# Editing an antibody Fv against a Bet v I family protein

The target is a Bet v I/Major latex protein domain-containing protein from Fagales.

Target sequence: MPVFGRLETEVAAKAPAYKFHEVNSKRIHETAKICPKYFQKIDLKEGEWGGEGSVTCWYFVIDGKAVMSREILEKVDNENQSVTYNVIGGVLKETYQSFKFIVQAIPKDEGSLVRWTLIYEKLNVDVPDPNAMLQFGTDVTAEIDAYLTQEELEKKTIA

Starting Fv, numbered sequentially along each chain: VH: EVQLLESGGGLVQPGGSLRLSCAASGFVNNDLRMSWVRQAPGKGLEWVSSINGRSGNTYYADSVKGRFTISRDNSKNTLYLQMNSLRAEDTAVYYCARGNSKNPRLSQALQVWGQGTTVTVSS VL: QAVLTQPASLSASPGASASLTCTLRSGISVGGYNIYWYQQKPGSPPQYLLRYYSDSDKQQGSGVPSRFSGSKDASANAGILLISGLQSEDEADYYCMIWQIIGFVFGGGTKLTVL

In silico complex, binder last:
């Protein structure tokens, strides 16, 4: 019965949680600049950047391979600094009937904790659990953290 | 169950082209993932390319991307691999493989293999 | 670092057991993958042996003797093919495989010698 599943990981980060949430909600259009190692480009197809119900195409690199995902921004929860994406096309739909990403930035006394939750239904039982996507989330978070930390340092140097 | 037979291998010079075919017979499900896997002399197995039978989307190993094209003709139950700009390192036995048409636990993996067709790239 | 690592060779006596390992690289957890095993004899295509995900989710290939079995060692991050009651015809190359997001990845293979 392993067709439906859920995976979760948490990534410790130096940047404050609200900065991560800004990237995942308001600054989506900057993602390829912020995280160029993993994202080649993001195209807005319907709606507006950061709007609930918007449709975007994400061109990204996972396991050294360039792939695409078509996603709908299902929910932006500013109170909990959480976003939910529903995958509606691209590489994941080749093997999953449904696939959602939930990314939550959680404040800590210093820095933050970024929680990735994957909720999925496999098309058939021989589809692996999406550990590659979970690792991708960890790697992306580290890259964003490095960018945000450097961006904040540059602000303090100027001010 | 499905049976697979590759053809189209041969001797070719570097920079040349070949087209491989894989004829499927028996109980054929054209919606399954269909794949090419190769094995260089004395070496291990290397995945080359797959096509999703339902969507038609194609995937390639980095070593062949831009040079090889996977395709299929469902009316003939045949999978193809067009190989262009061949290099000496493409020398291998090429297998087609796919999952079990009747077992959903093995429907998308590599349960059924052909006998292979040999490609030799030599000057 | 290779995605899947197998020892190049392994020897065992007739009647003994052989334990063939397939280690996933750091950052990839064996627990989330079906581990597929293939046997290949010289001059022949690979032959599917079995798939192992868990004790409750596994599958033996058609005609594959029950002395072939799969398992996982989570602490070693490895899939395992156990061949018990070794026979001379078990001498072959053995490959593990996993399905990643766009394609399949094979281990380098283990040559099993039955002495």
């Amino acid at each position: 019965m392993p067709v439906f599943g859920r995976l979760e990981t948490e990534v410790a980060a130096k940047a404050p949680a609200y900065k991560f949430h800004e990237v995942n909600s308001k600054r989506i259009h900057e993602t390829a600049k912020i995280c160029p190692k993993y994202f080649q480009k993001i195209d807005l197809k319907e709606g507006e950047w950061g709007g609930e119900g918007s449709v975007t195409c994400w061109y990204f690199v996972i396991d050294g391979k360039a792939v695409m995902s078509r996603e709908i921004l299902e929910k932006v929860d500013n109170e909990n600094q959480s976003v939910t994406y529903n995958v509606i096309g691209g590489v994941l739909k080749e093997t999953y009937q449904s696939f959602k990403f939930i990314v939550q930035a959680i404040p800590k006394d210093e820095g933050s904790l970024v929680r990735w939750t994957l909720i999925y239904e496999k098309l058939n039982v021989d589809v692996p659990d999406p550990n590659a996507m979970l690792q991708f989330g960890t790697d992306v978070t580290a890259e964003i953290d490095a960018y945000l930390t450097q961006e904040e340092l540059e602000k303090k140097t100027i001010a | 169950e499905v049976q697979l037979l590759e053809s189209g291998g041969g001797l070719v010079q570097p920079g040349g082209s070949l087209r491989l075919s894989c004829a499927a017979s028996g109980f054929v499900n054209n919606d399954l993932r269909m794949s090419w896997v190769r094995q260089a002399p004395g070496k291990g197995l290397e995945w080359v390319s797959s096509i999703n039978g339902r969507s038609g989307n194609t995937y390639y190993a980095d070593s062949v991307k831009g040079r090889f094209t996977i395709s299929r003709d469902n009316s003939k139950n045949t999978l193809y691999l067009q190989m262009n700009s061949l290099r000496a390192e493409d020398t291998a036995v090429y297998y087609c493989a796919r999952g079990n048409s009747k077992n959903p636990r093995l429907s998308q993996a590599l349960q059924v293999w052909g006998q292979g067709t040999t490609v030799t790239v030599s000057s | 670092q290779a995605v899947l690592t197998q020892p190049a060779s392994l020897s065992a006596s007739p009647g003994a057991s052989a334990s063939l390992t397939c280690t996933l690289r750091s950052g990839i957890s064996v627990g989330g993958y079906n581990i597929y095993w293939y046997q290949q004899k010289p001059g022949s295509p690979p032959q599917y042996l079995l798939r192992y995900y868990s004790d409750s989710d596994k599958q033996q290939g058609s005609g594959v003797p029950s002395r072939f079995s799969g398992s996982k060692d989570a602490s070693a991050n490895a899939g395992i093919l156990l061949i018990s009651g070794l026979q001379s015809e078990d001498e072959a190359d053995y490959y593990c495989m996993i399905w990643q997001i766009i394609g399949f990845v094979f281990g380098g293979g283990t040559k099993l010698t039955v002495l």

All structures and binding effects here are computed rather than measured, and may be mistaken.

## Step 1

Q: What is predicted to happen to binding with VH S107F + VL N34R?

A: It likely goes down, so we keep the starting design. There, the backbone of VH S107 in CDR-H3 hydrogen-bonds to target D126, while VL N34 in CDR-L1 bonds to that aspartate's backbone. The variant cannot be placed reliably on the target. Larger side chains may crowd this target loop, but we cannot blame either edit alone.

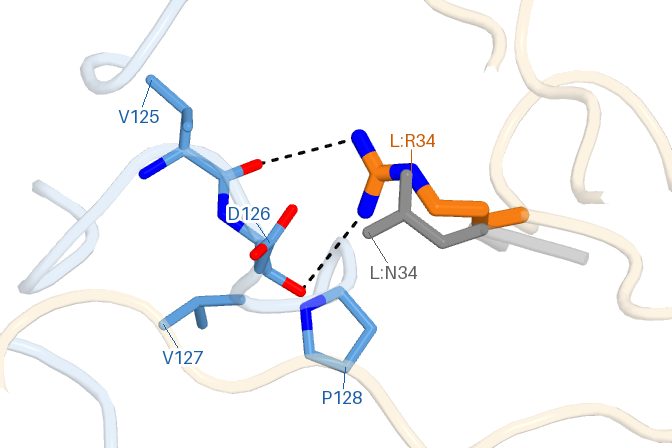
VL N34R near target V125, D126, V127 and P128, with the old side chain gray, the new one orange and target residues blue. Each close-up shows one of several predicted models, with close polar atoms joined by dashes; some don't hold up in repeat predictions, and the text doesn't count them.

## Step 2

Q: Would a VH R54I + VL I101E variant be expected to lose grip on the target?

A: Yes, its predicted grip loosens, and the starting design stays. VH R54 in CDR-H2 only grazes target L123, whereas VL I101 in CDR-L3 rests against target I62 and V91. No dependable pose emerges for the variant. A charge beside those hydrophobic residues is a plausible cost, though the edits are not tested separately.

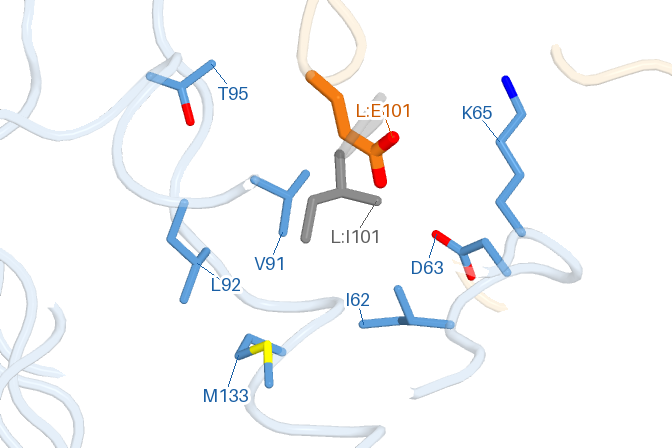
VL I101E amid target residues including I62, K65 and V91.

## Step 3

Q: Does VH L106E give better predicted affinity than the starting design has?

A: Yes, far better predicted affinity, and we carry it forward. In CDR-H3, VH L106 merely brushes target D126, and the glutamate likewise only skims target N124, V125 and D126.

The gains lie next door. VH R105 forms a salt bridge with target E121 and trades packing against target V125 for a backbone hydrogen bond, while the VH S107 side chain bonds to target D126. VL Y36 and VL Q100 lose their bonds to target D126 and D63, respectively. The glutamate may help by settling the loop into a better arrangement.

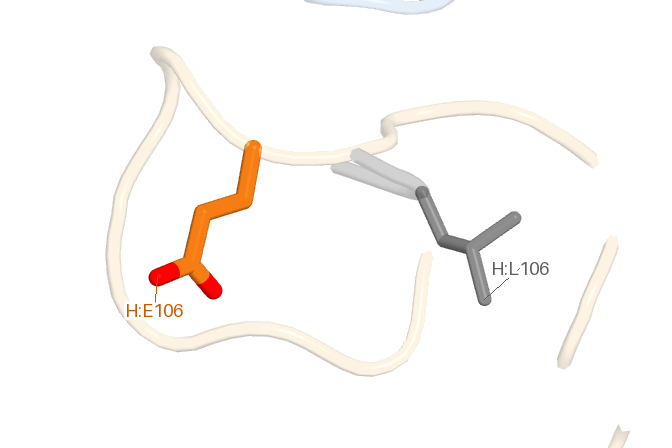
VH L106E, with the old binder laid onto the new pose.

## Step 4

Q: What verdict do the predictions give VL S56M for binding?

A: Neutral; modelled binding is about flat, and serine stays. VL S56 in CDR-L2 has a glancing contact with target M1, and methionine finds no lasting partner. The VH P104 backbone gains a hydrogen bond to target N124 without evident benefit. The edited position seems peripheral.

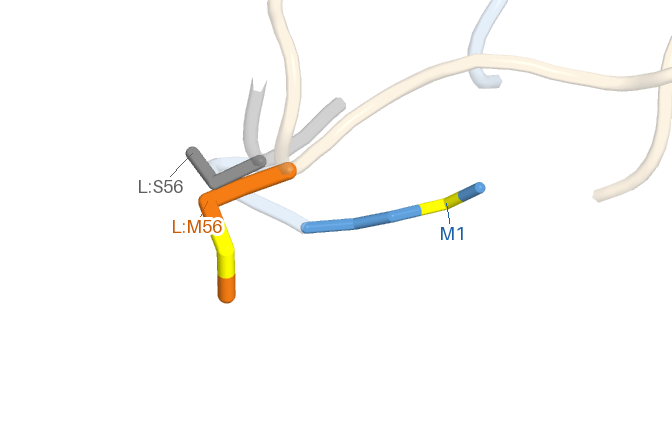
VL S56M and target M1.

## Step 5

Q: Would swapping the best design so far for its VL I102D variant be predicted to improve our hit?

A: No, it is a large predicted setback, and we discard it. VL I102 in CDR-L3 lies against target K65; with aspartate, the binding mode becomes uncertain. An acid beside a lysine sounds attractive, but lysine also has a long hydrocarbon stem, which isoleucine may cover better than a short, charged side chain can.

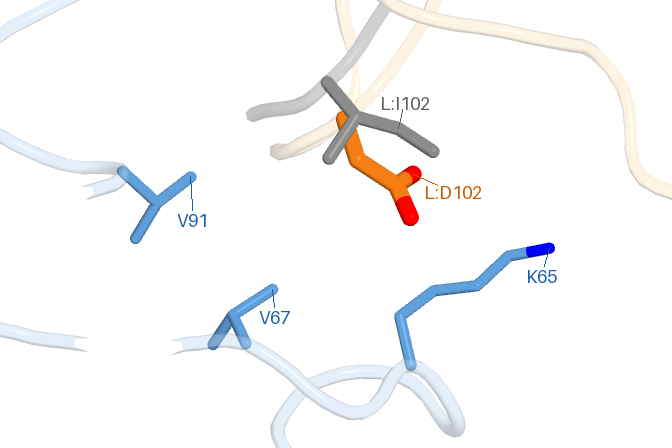
VL I102D laid onto the earlier design's pose, with target K65, V67 and V91.

## Step 6

Q: Where does VH A109R stand in predicted binding, relative to the best design so far?

A: Far behind in the predictions, so alanine stays. VH A109 in CDR-H3 bonds to target D126 through its backbone. Arginine replaces that bond with packing and a salt bridge to the same residue, while VL D57 loses contact with target M1. These contacts do not readily explain so large a drop. Perhaps the backbone bond needs a small side chain here and is worth more than the charge pair.

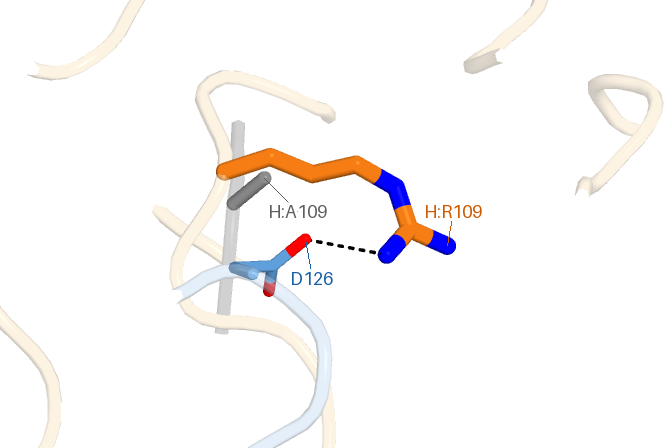
VH A109R beside target D126.

## Step 7

Q: What should we expect binding to do in the VL W99F variant?

A: It likely goes up, and the edit is kept. In CDR-L3, tryptophan presses against target D126, whereas phenylalanine meets target T95. VH R54 also gains packing against target L123. The smaller ring may fit more comfortably between the target's helix and loop while still offering an aromatic surface.

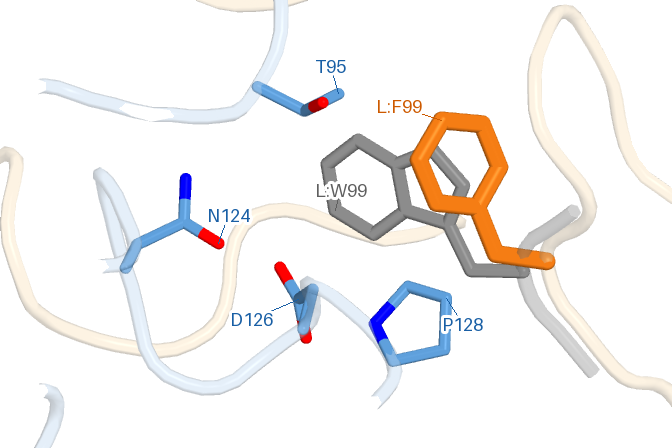
VL W99F with target T95, N124, D126 and P128.

## Step 8

Q: If VH P104I + VH Q108N were made, would we expect it to lose grip?

A: No, its grip is predicted to tighten, and both CDR-H3 edits go forward. Proline hardly reaches target L123 and N124; isoleucine packs against the former and bonds to the latter through its backbone. VH N108 keeps the backbone bond that glutamine makes to target D126. Meanwhile, VH R54 loses its packing with target L123, and VH R105 its backbone bond with target V125. The new contacts suggest a better fit, but the credit belongs to the pair.

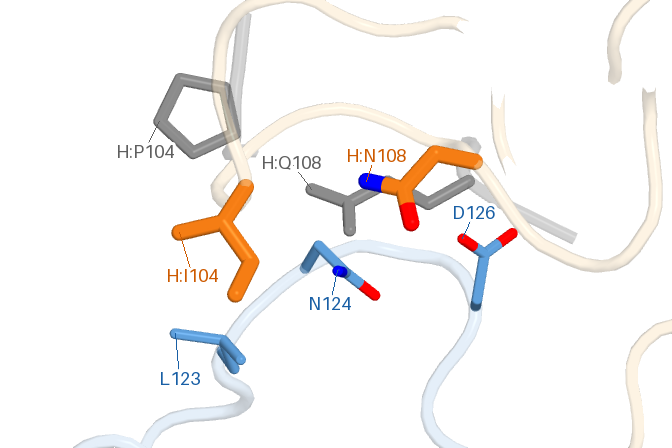
VH P104I + VH Q108N alongside target L123, N124 and D126.

## Step 9

Q: Does VL Y53T + VL D57R offer better computed affinity than the best design so far?

A: No, far poorer computed affinity, and neither CDR-L2 edit is kept. VL Y53 packs against and hydrogen-bonds to target D129, while threonine holds no steady contact. VL D57 only grazes target V125; arginine forms a salt bridge with target D129 but approaches the like-charged target K122.

VL Y36 and VL R51 gain interactions with target D126, yet VL G32, VL Y33 and VH R105 lose theirs with target D129, P128 and L123, respectively. The new salt bridges apparently cannot offset the repulsion and lost contacts, though each edit's share is unknown.

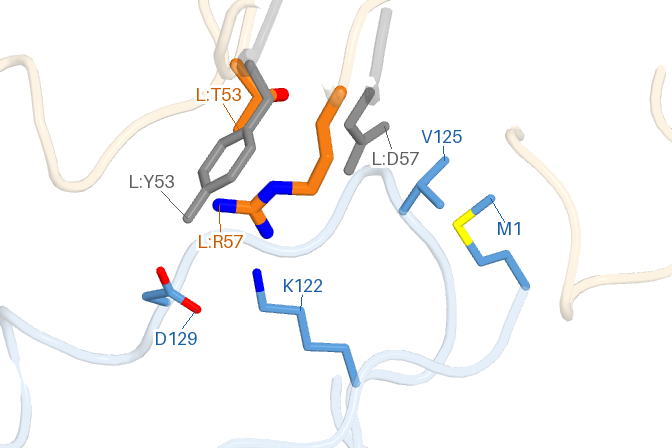
VL Y53T + VL D57R with target M1, K122, V125 and D129.

## Step 10

Q: What is the predicted verdict on VH I104L?

A: Strongly unfavourable; computed binding falls sharply, so isoleucine remains. VH I104 in CDR-H3 sits against target L123 and makes a backbone bond to target N124. Leucine yields no trustworthy pose despite being the same size. Isoleucine branches closer to the backbone, so its shape may matter for packing or for the loop's conformation.

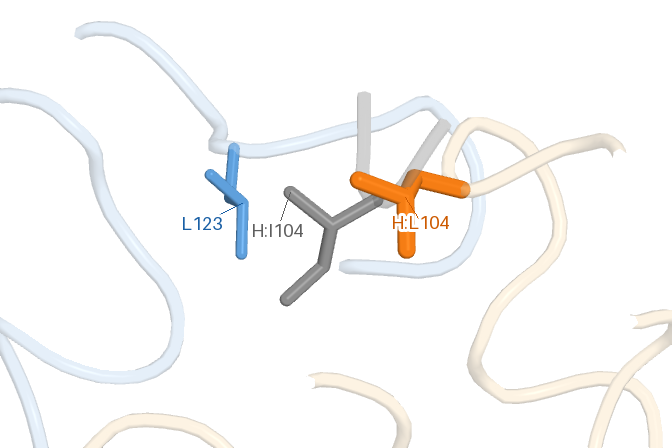
VH I104L laid onto the earlier design's pose, beside target L123.

## Step 11

Q: Would switching to the VL Q100Y variant be expected to improve our hit?

A: Yes, it is a predicted improvement, and we adopt it. By now VL Q100 in CDR-L3 scarcely meets target D63. Tyrosine both packs against it and hydrogen-bonds to it, perhaps because the long, rigid ring holds its hydroxyl within reach. VL R25 also gains a salt bridge with target D63, and VL I101 shifts its packing from target V91 to K65.

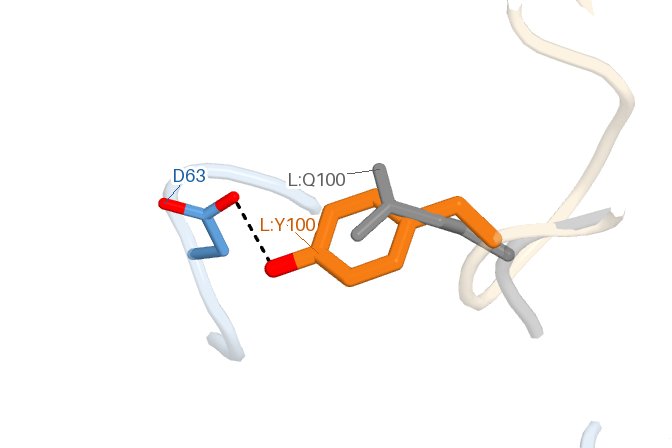
VL Q100Y beside target D63.

## Step 12

Q: Can you tell me where VL Y33M stands against the best design so far in modelled binding?

A: About level in the predictions, so tyrosine stays. VL Y33 in CDR-L1 rests on target P128, which methionine only brushes. Aromatic rings often pair well with proline, so the contacts do not explain why giving this one up costs so little.

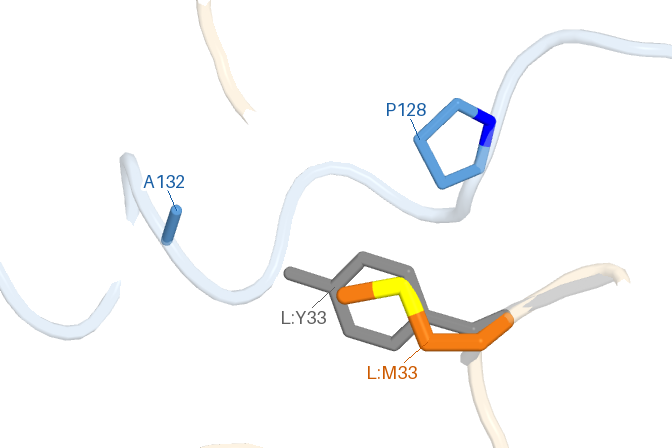
VL Y33M with target P128 and A132.

## Step 13

Q: What happens to predicted binding with VL F99R?

A: It likely drops steeply, and we keep phenylalanine. VL F99 in CDR-L3 now lies against target T95 and P128, while the arginine variant has no convincing placement. Although the acidic target D126 is nearby, this site seems to prefer a compact aromatic ring to a long, charged side chain.

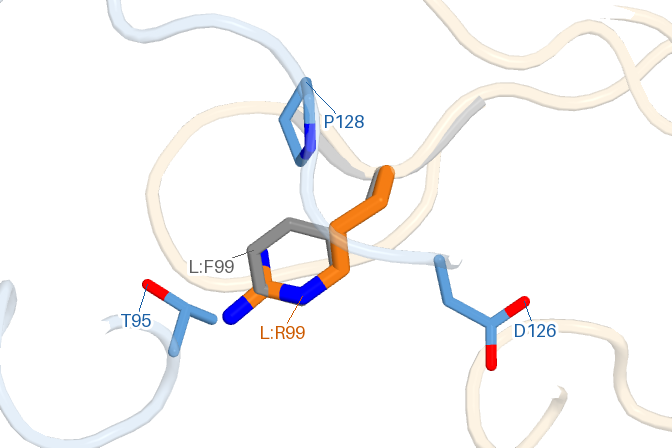
VL F99R laid onto the earlier design's pose, with target T95, D126 and P128.

## Step 14

Q: Would a VL G32K variant be predicted to lose its hold on the target?

A: Yes, its modelled hold loosens greatly, so glycine stays. VL G32 in CDR-L1 bonds backbone to backbone with target D129. Lysine merely skims target M1, and the pose shifts. VH R54 gains bonds to target Q97 and the backbone of target Y96, but nears the positive target K93. VH N52 loses its bond to target E94, VH Y59 its packing there, and VH I104 its bond to target N124. Glycine probably allows a close approach that lysine obstructs.

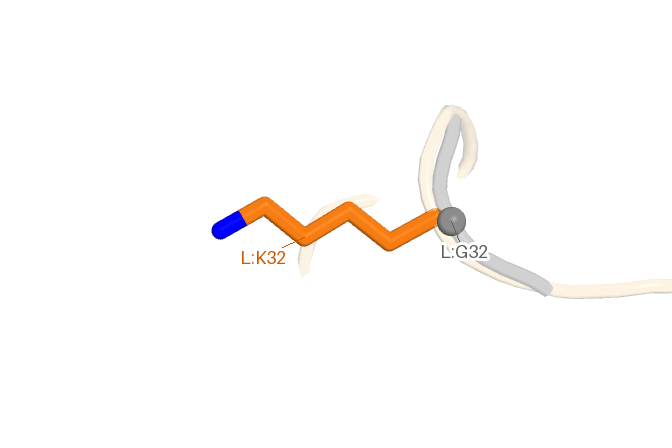
VL G32K, with the old binder laid onto the new pose.

## Step 15

Q: Does VL R51Y raise expected affinity above that of the best design so far?

A: No, expected affinity is poorer, and arginine is retained. VL R51 is a framework residue, yet it packs against target V125, which tyrosine hardly reaches. VH N52 also loses packing with target E94, and VH R105 and VH E106 lose bonds to target Q97 and N124, respectively. A rigid ring may fit less well than arginine's flexible stem, disturbing contacts further away.

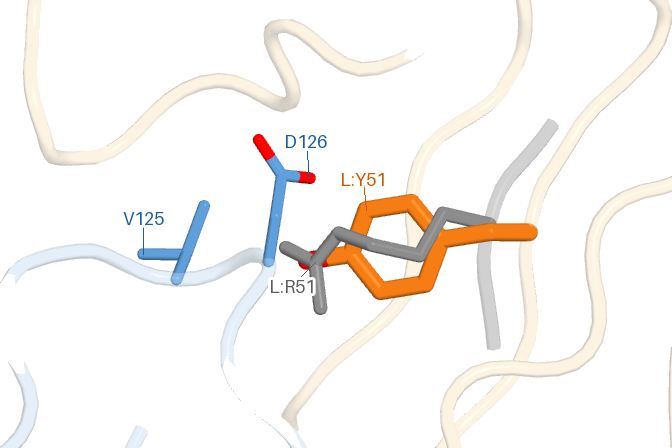
VL R51Y near target V125 and D126.

## Step 16

Q: What verdict would you predict for VH Y59Q?

A: Unfavourable; computed binding goes down, and the edit is dropped. VH Y59 in CDR-H2 both hydrogen-bonds to target E94 and lies against it, whereas glutamine makes only faint contact. VL Y53 gains packing with target M1, but VH N52 and VH I104 lose theirs with target E94 and L123, and VH R105 loses its bond to target Q97. The ring may brace this side of the interface.

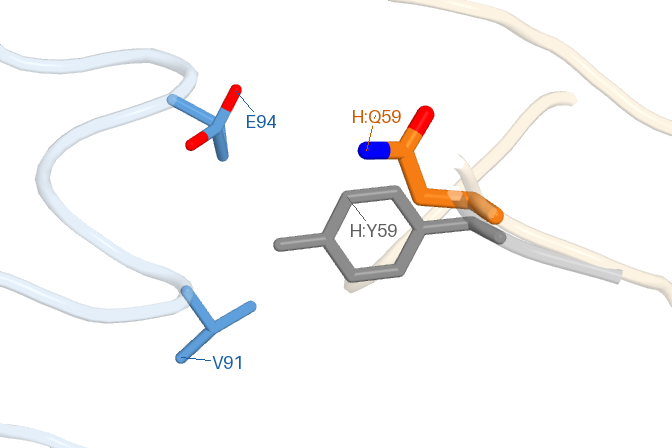
VH Y59Q with target V91 and E94.

## The final design and what the target wants

The best design overall carries VH P104I + VH L106E + VH Q108N + VL W99F + VL Q100Y. It is predicted to bind far better than the start, and its interface is modelled with confidence.

Final sequence: VH: EVQLLESGGGLVQPGGSLRLSCAASGFVNNDLRMSWVRQAPGKGLEWVSSINGRSGNTYYADSVKGRFTISRDNSKNTLYLQMNSLRAEDTAVYYCARGNSKNIRESNALQVWGQGTTVTVSS VL: QAVLTQPASLSASPGASASLTCTLRSGISVGGYNIYWYQQKPGSPPQYLLRYYSDSDKQQGSGVPSRFSGSKDASANAGILLISGLQSEDEADYYCMIFYIIGFVFGGGTKLTVL

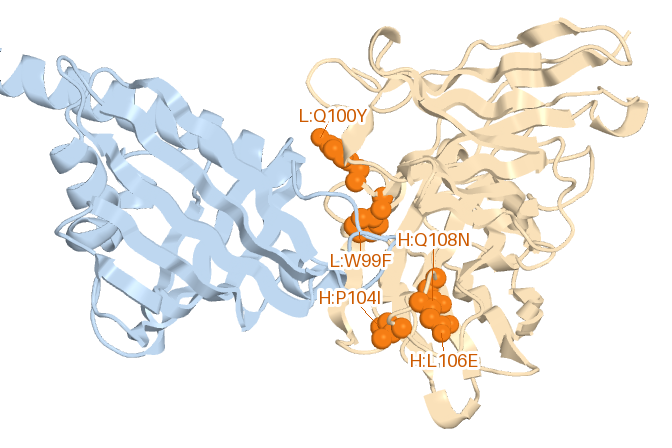
The whole final complex, with the target pale blue, the binder pale orange and side chains that differ from the start as orange spheres.

The predictions favor a close fit along the target loop from L123 to D129, much of it through backbone hydrogen bonds. Target D126 is held by the compact VH S107, N108 and A109, together with the polar VL N34 and Y36. Target D129 suits glycine at VL 32 and tyrosine at VL 53. Packing favors isoleucine at VH 104, arginine at VL 51 and phenylalanine at VL 99, while VL 33 tolerates methionine. Glutamate is preferred to leucine at VH 106, beside the VH R105 that pairs with target E121.

Beyond that loop, target E94 takes hydrogen bonds from VH N52, S55, N57 and Y59. Target D63 suits tyrosine at VL 100, supported by VL R25, and target I62 and K65 suit the hydrophobic VL I101 and I102.

The predictions argue against long, charged side chains at VL 32 and VH 109, and against charges at VL 99, VL 102 and possibly VL 101. They also discourage trading a backbone bond for a salt bridge, or assuming that leucine can stand in for isoleucine.